A phenylalanine near the start of the target chain sat at the heart of the binding site, a helical surface with a greasy patch at one end and lysines and an arginine toward the other. The target was COP9 signalosome complex subunit 2 from Rhabditida, possibly just one domain of it, and the binder was a 78-residue minibinder. All structures and binding effects here came from prediction, and none was an experimental finding.

Target sequence: MDLLQHFYETTLDALKDAKNERLWFKTNTKLGKLFFDLHEFGKLEKIVKQLKFSCKNEMGEEDQRKGTQLLEIYALEIQMYTEQKNNKALKSVYELATQAIHTKSAIPHPLILGTIRGNF

Starting binder: SEKEEIIKELEELIEEADQLAKIKNKMEAFAKELLKEGGPDEKKEVILFKNFFNDILDEHWEELKKEIKKLIKKLKKN

Co-folded model of the target and the binder:
């Protein structure tokens, strides 16, 4: 049994049970950045999937109120795909990120915008 | 009224701080249990991630304090 995986998964479950969506999202994003630095891309992909799911409404559609959160996820993906040299996925994510920036509900932090633009 | 809305917001922030303390306590308790079981390298990793999570929780605590201070200042102006 992977002791570390058991620990962080249990901690993330506690955050989810507390229903503090902002803290849960921030924690998963920082954990994703840690897995990127460690080159644990399988674990990073799992984090990205959970983050994207959290940005969907009750009907399974992307929630327009979550545009800023989506941009943070896309920045993580861009970093991951850049490191993996996956240009096809990079192009797809860049198009999604550009679309999200053009909506008024997505006001990106300058550092996130710099990550998106710097990889293209 | 405006004052009643600010008081309601303060009450919500205090409840969030209580939840944060409960999360921290649960995490610390679980880390303590795991540190009884693992080998040296595994125990080192548990401590690393405990510190990682504590940094996040402490940062969020500072954000809550900032928000509470803003609302108290707003009440004092009115």
């Amino acid at each position: 049994m992977d002791l570390l995986q058991h620990f962080y998964e249990t901690t993330l479950d506690a955050l989810k049970d507390a229903k503090n969506e902002r803290l849960w999202f921030k924690t998963n994003t920082k954990l994703g950045k840690l897995f990127f630095d460690l080159h644990e891309f399988g674990k990073l992909e799992k984090i990205v999937k959970q983050l994207k799911f959290s940005c969907k409404n009750e009907m399974g559609e992307e929630d327009q109120r979550k545009g800023t959160q989506l941009l943070e996820i896309y920045a993580l993906e861009i970093q991951m795909y850049t490191e993996q040299k996956n240009n096809k996925a990079l192009k797809s994510v860049y198009e999604l990120a550009t679309q999200a920036i053009h909506t008024k509900s997505a006001i990106p932090h300058p550092l996130i915008l710099g990550t998106i633009r710097g990889n293209f | 009224s405006e004052k009643e809305e600010i008081i309601k917001e303060l009450e919500e922030l205090i409840e969030e701080a209580d939840q944060l303390a409960k999360i921290k306590n649960k995490m610390e308790a679980f880390a303590k249990e795991l540190l009884k079981e693992g080998g040296p390298d595994e125990k080192k990793e548990v401590i690393l991630f405990k510190n990682f999570f504590n940094d996040i929780l402490d940062e969020h605590w500072e954000e809550l304090k900032k928000e509470i201070k803003k609302l108290i200042k707003k009440l004092k102006k009115n």

That phenylalanine, target Phe7, was surrounded by side chains from both binder helices. Each variant edited the binder and was compared with the baseline, the best design up to that point.

## Variant 1: Phe49 and Phe53

Editing Phe49 to Met and Phe53 to His was expected to reduce affinity sharply. Both helix 2 rings had rested on target Phe7 and Tyr8, and without them the binder could not be placed reliably. A flexible chain and a polar ring probably covered this greasy patch poorly.

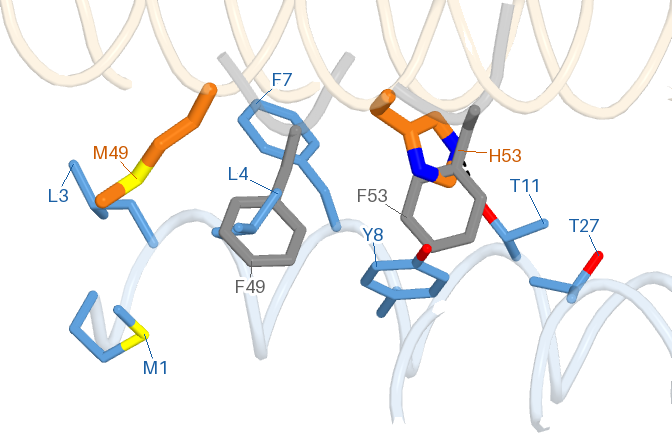
Phe49 to Met and Phe53 to His near target Leu4, Phe7 and Tyr8, with old side chains gray, new ones orange and target residues blue. Only one of the repeated predictions is pictured each time, with dashes for its possible hydrogen bonds; the text counts only contacts that most of the models share.

## Variant 2: Leu34 and Glu63

Leu34 to Phe with Glu63 to Arg was also expected to reduce affinity greatly, and the binding arrangement became uncertain. Binder Leu34 had lain against target Leu3 and Phe7, while Glu63 had formed salt bridges to target Arg22 and Lys26. Crowding, charge repulsion or both may have been responsible.

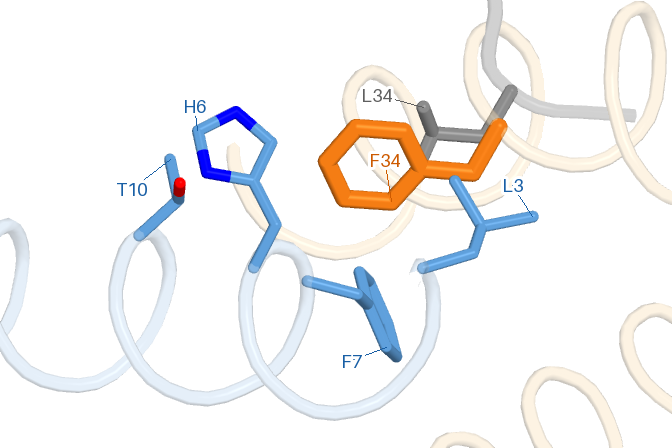
Leu34 to Phe beside target Leu3, His6, Phe7 and Thr10.

## Variant 3: Glu45 and His60

Together, Glu45 to Gln and His60 to Phe were expected to enhance affinity, and both entered the baseline. Gln45 kept the contact with target Leu4. Where His60 had met only target Leu23, Phe60 also reached Arg22 and Lys26. A nonpolar ring plausibly suited the carbon stems of those basic side chains, though neither edit was tested alone.

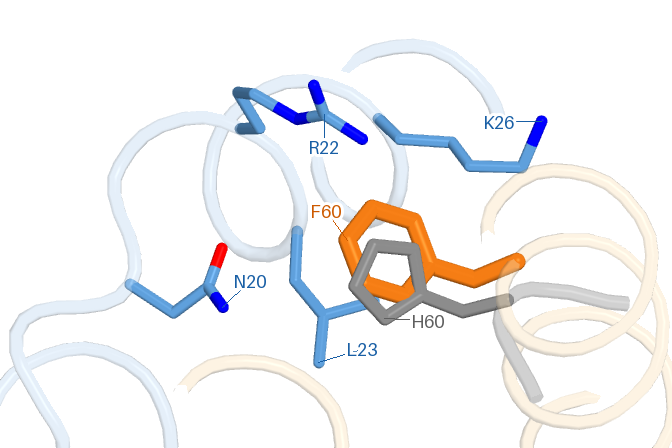
His60 to Phe among target Asn20, Arg22, Leu23 and Lys26.

## Variant 4: Leu13 and Glu59

Leu13 to Ser, paired with Glu59 to Leu, was expected to reduce affinity substantially. No dependable complex emerged. Leu13, in helix 1, had only grazed target Arg22, but Glu59, in helix 2, had formed salt bridges with target Lys26 and Lys30, which leucine could not supply.

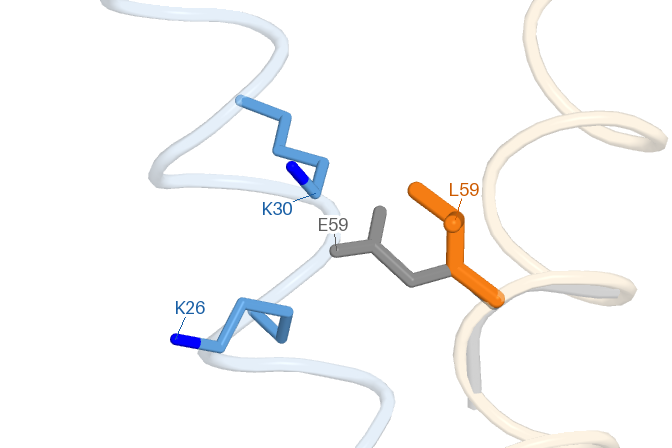
Glu59 to Leu beside target Lys26 and Lys30.

## Variant 5: Glu42 and Lys50

With Glu42 to Asn and Lys50 to Asn, the binder was expected to have much reduced affinity. Asn42 still touched target Leu3, but Asn50 scarcely reached target Phe7, which lysine's long stem had helped cover. Binder Glu16 also lost its hydrogen bond to target Asn20. Either loss may have contributed.

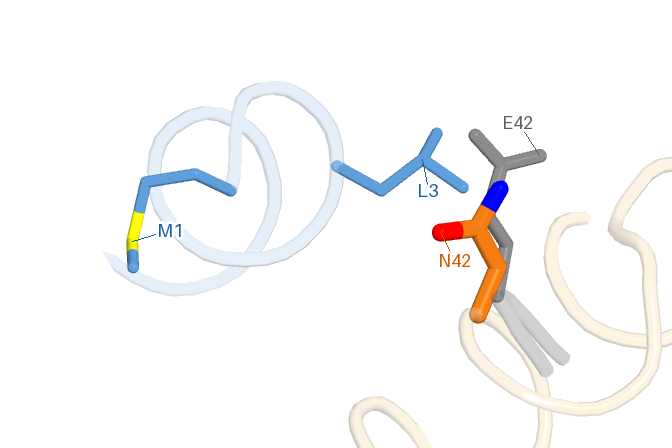
Glu42 to Asn near target Met1 and Leu3.

## Variant 6: Glu59 and Phe60

Glu59 to Gln and Phe60 to Leu were expected to reduce affinity severely. The pair removed the charge facing target Lys26 and Lys30 along with the ring on target Leu23. With the binder's position unresolved, the two effects could not be separated.

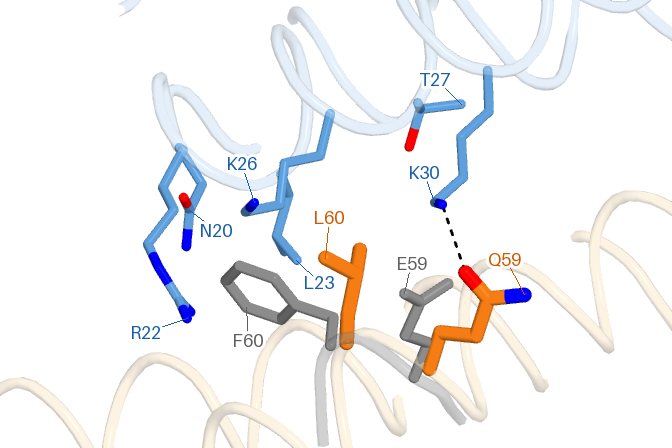
Glu59 to Gln and Phe60 to Leu near target Arg22, Leu23, Lys26 and Lys30.

## Variant 7: Leu57

The single edit Leu57 to Lys was expected to reduce affinity greatly. Leu57 had nestled against target Leu23, and the variant found no convincing fit. Lysine probably brought a charge into a nonpolar contact on an already positive part of the target.

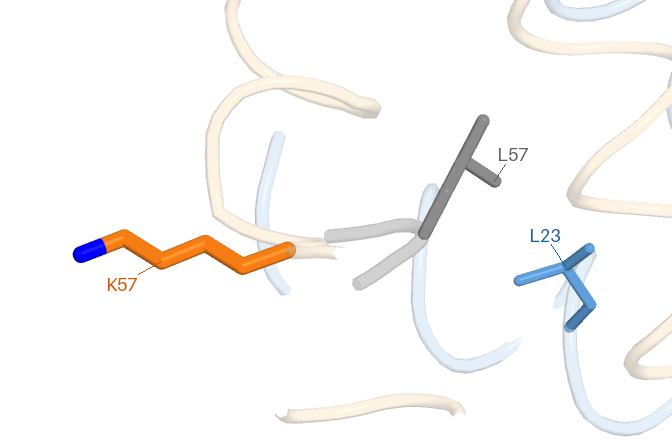
Leu57 to Lys beside target Leu23, with the variant laid onto the earlier design's pose.

## Variant 8: Leu13 and Glu59

Combining Leu13 to Gln with Glu59 to Asp was expected to reduce affinity sharply, leaving the placement uncertain. Aspartate kept the charge but may have been too short to span target Lys26 and Lys30. Alternatively, a polar residue at position 13 may have unsettled the binder's own fold.

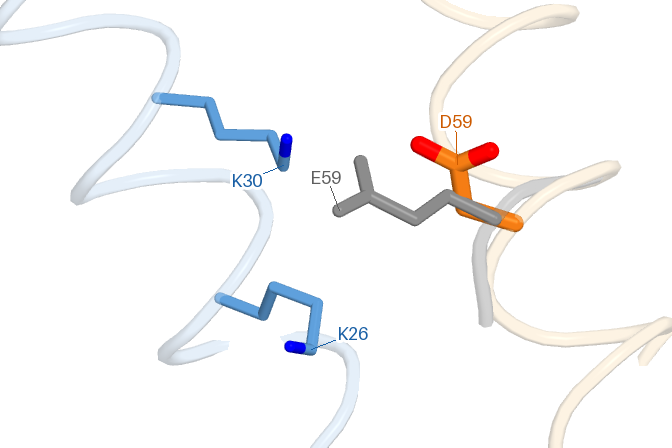
Glu59 to Asp beside target Lys26 and Lys30.

## Variant 9: Phe49

Phe49 to Trp was expected to enhance affinity and was carried forward. In the baseline, Phe49 had touched target Leu4, Phe7 and Leu34. Trp49 kept these and added target Tyr8, Leu31 and Phe35, which Phe49 had reached in the starting design. The larger ring likely filled this hydrophobic hollow more completely.

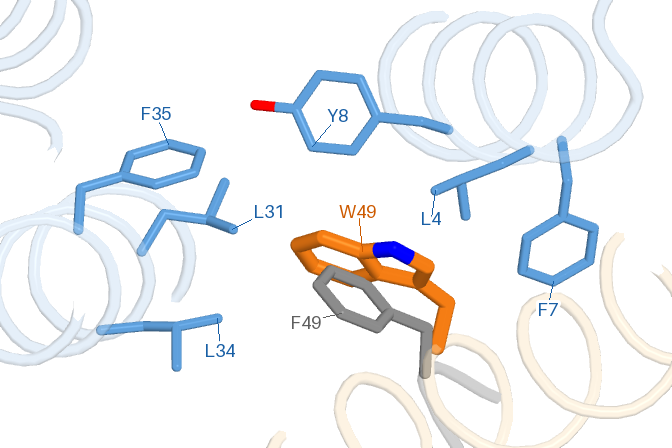
Phe49 to Trp among target Leu4, Phe7, Tyr8, Leu31, Leu34 and Phe35.

## Variant 10: Leu20

On its own, Leu20 to Thr was expected to reduce affinity by a wide margin. Leu20, in helix 1, had only brushed target Leu23, whereas Thr20 packed against it and hydrogen-bonded to target Asn20. However, binder Glu16 and Gln19 lost their bonds to that asparagine, and binder Ile23 left target Ala18. The new bond apparently displaced a more useful arrangement.

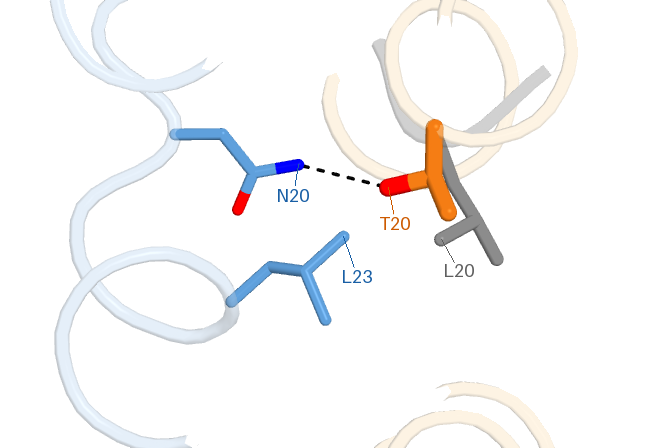
Leu20 to Thr near target Asn20 and Leu23.

## Variant 11: Phe30 and Leu64

Phe30 to Tyr alongside Leu64 to Gln was expected to reduce affinity. Tyr30 preserved the packing on target His6, Phe7 and Thr10 and added a hydrogen bond to His6. Gln64 gave up leucine's faint contact with target Arg22, and binder Glu67 lost its salt bridge to that arginine, which may have outweighed the gain.

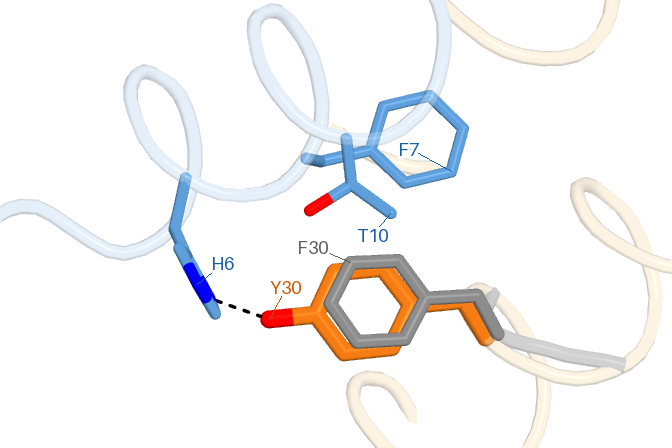
Phe30 to Tyr beside target His6, Phe7 and Thr10.

## Variant 12: Phe60

Phe60 to Tyr, the addition of a hydroxyl, was expected to reduce affinity drastically. Tyr60 hydrogen-bonded to target Asn20 and stayed on Arg22 and Leu23, but no longer lay against target Lys26. The hydroxyl may have drawn the ring out of position, although the contacts hardly explained so large an effect.

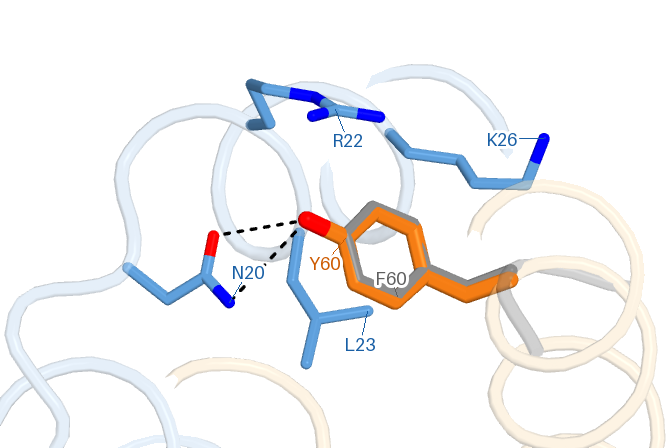
Phe60 to Tyr among target Asn20, Arg22, Leu23 and Lys26.

## Variant 13: Phe30 and Val46

The pair Phe30 to Leu and Val46 to Ile was expected to enhance affinity and joined the baseline. Leu30 held target Phe7 and Thr10, leaving target His6 to binder Leu34. Val46 had touched target Leu3, while Ile46 met target Leu4, which Trp49 released. Binder Gln19 also gained a hydrogen bond to the backbone of target Ala18. The helices may have seated more snugly, but neither edit could be credited individually.

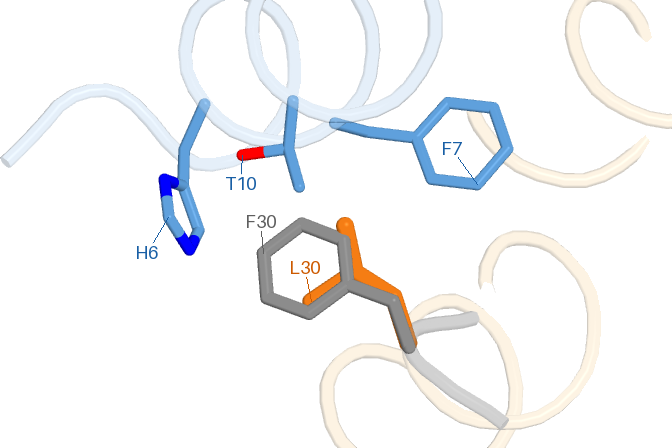
Phe30 to Leu beside target His6, Phe7 and Thr10.

## Variant 14: Leu57 and Lys76

Leu57 to Lys, this time with Lys76 to Arg, was expected to reduce affinity steeply. Again no reliable complex formed. Lys76 had made no lasting target contact, so the likelier cause was the charge introduced beside target Leu23, as in variant 7.

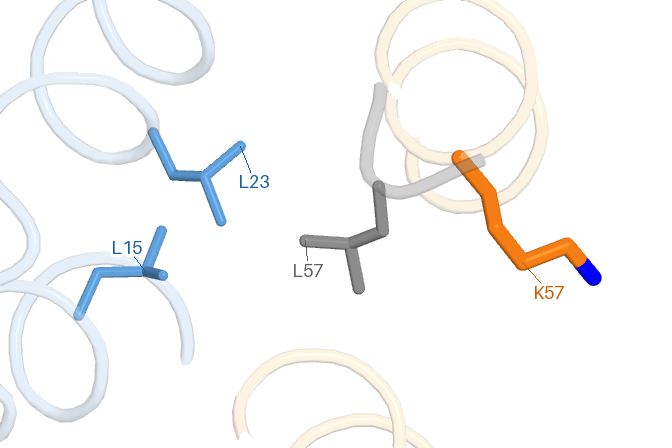
Leu57 to Lys near target Leu15 and Leu23.

## Variant 15: Glu42 and Phe60

A binder carrying Glu42 to Tyr and Phe60 to Leu was expected to have greatly reduced affinity, and its placement was doubtful. Glu42 had only skimmed target Leu3 and Leu4. Leucine may have been unable to match the ring's coverage of target Arg22, Leu23 and Lys26, though the bulky tyrosine could also have interfered.

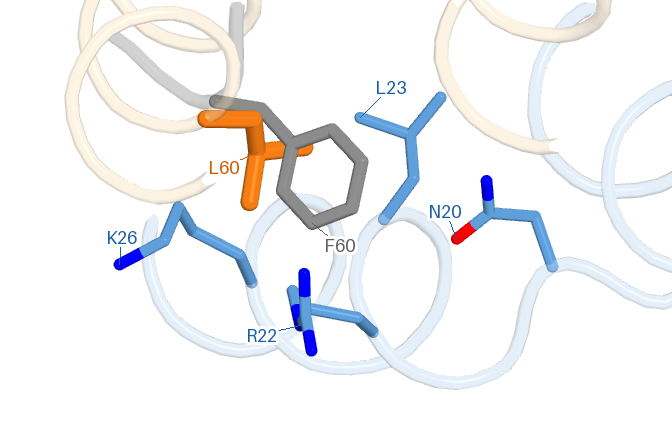
Phe60 to Leu among target Asn20, Arg22, Leu23 and Lys26.

## Variant 16: Leu13 and Glu59

Leu13 to Phe plus Glu59 to Gln was expected to reduce affinity heavily. Phe13 made no steady contact, and neutral Gln59 hardly met target Lys26 and Lys30, losing both salt bridges. The binder shifted, with its Ile23 leaving target Ala18 and its Met27 moving from target Thr11 to Thr10. This suggested that the bridges had helped hold the helices in register.

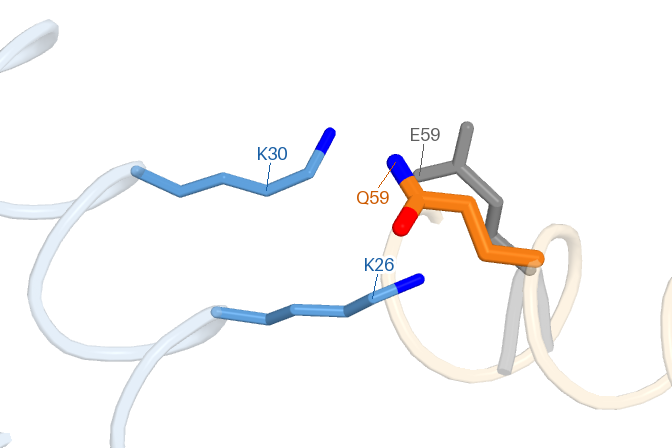
Glu59 to Gln beside target Lys26 and Lys30.

## Variant 17: Ala31 and Ile56

Editing Ala31 to Tyr and Ile56 to Tyr was expected to reduce affinity markedly, with no trustworthy fit. Ala31 had sat against target Phe7, and Ile56 against target Lys26, Thr27 and Lys30. One or both spaces were probably too tight for a large ring.

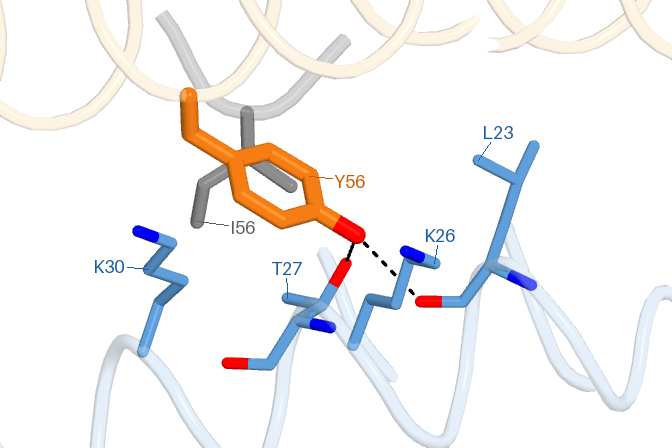
Ile56 to Tyr near target Leu23, Lys26, Thr27 and Lys30.

## Variant 18: Leu34 and Glu59

Leu34 to Phe and Glu59 to Arg were together expected to reduce affinity severely. The complex was again unresolved. Arginine would have faced the like charges of target Lys26 and Lys30, while phenylalanine may have crowded target His6 and Phe7, where leucine had fitted.

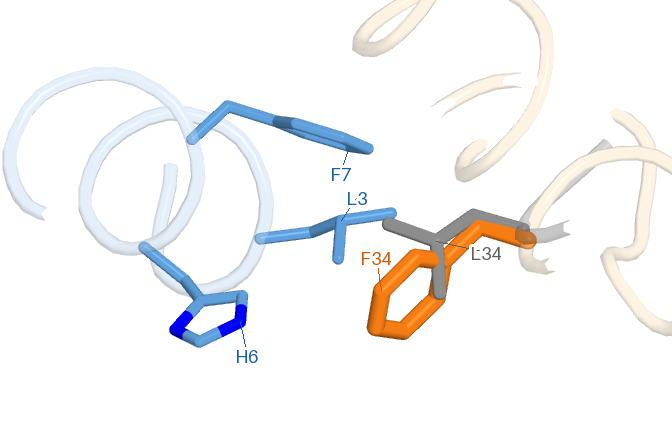
Leu34 to Phe beside target Leu3, His6 and Phe7.

## Variant 19: Leu13 and Phe52

Leu13 to Lys with Phe52 to Met was expected to reduce affinity. Phe52 had covered target Lys30, Leu31 and Leu34, but Met52 retained only Lys30. Lys13 made no steady contact, and binder Glu16 lost its links to target Asn20 and Arg22. New packing around target Leu3, Leu4 and Phe7 apparently did not compensate.

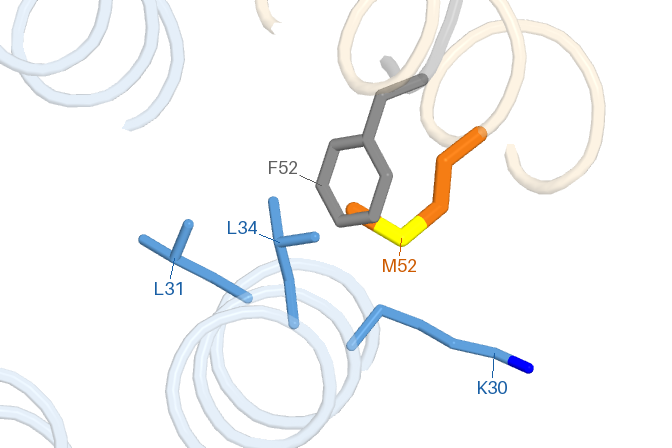
Phe52 to Met beside target Lys30, Leu31 and Leu34.

## The final design

Variant 13 was the best overall, carrying Phe30 to Leu, Glu45 to Gln, Val46 to Ile, Phe49 to Trp and His60 to Phe. It was expected to have greatly enhanced affinity over the start, and its interface was predicted with confidence.

Final binder: SEKEEIIKELEELIEEADQLAKIKNKMEALAKELLKEGGPDEKKQIILWKNFFNDILDEFWEELKKEIKKLIKKLKKN

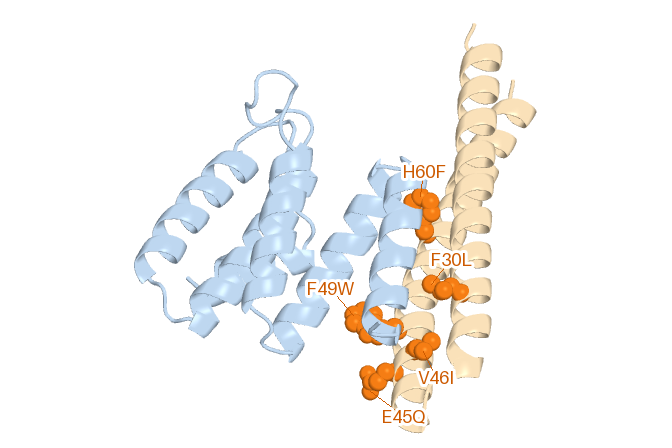
The final complex, with the target pale blue, the binder pale orange and side chains that differ from the start as orange spheres.

## What the target favored

At the greasy end, the predictions favored aromatic binder residues: Trp49 in the hollow lined by target Phe7, Tyr8, Leu31 and Phe35, flanked by Phe52 and Phe53. Binder Met27, Leu30, Ala31, Leu34 and the stem of Lys50 completed the enclosure of target Phe7, while Gln45 and Ile46 covered target Leu4.

At the basic end, they favored nonpolar Ile56, Leu57 and Phe60 over target Leu23, Thr27 and the neighboring lysine stems. Binder glutamates 16, 59, 63 and 67 paired with target Arg22, Lys26 and Lys30, and binder Glu16 and Gln19 hydrogen-bonded to target Asn20.

The clearest edits to avoid, each tested alone, were Leu57 to Lys, Leu20 to Thr and Phe60 to Tyr. The last two lowered predicted affinity despite forming new hydrogen bonds. With less certainty, because these edits came in pairs, the predictions also disfavored replacing Leu13 or Glu59, reversing the charge at 63, shortening Lys50, removing the rings at 49, 52, 53 or 60, and adding rings at 31, 34 or 56.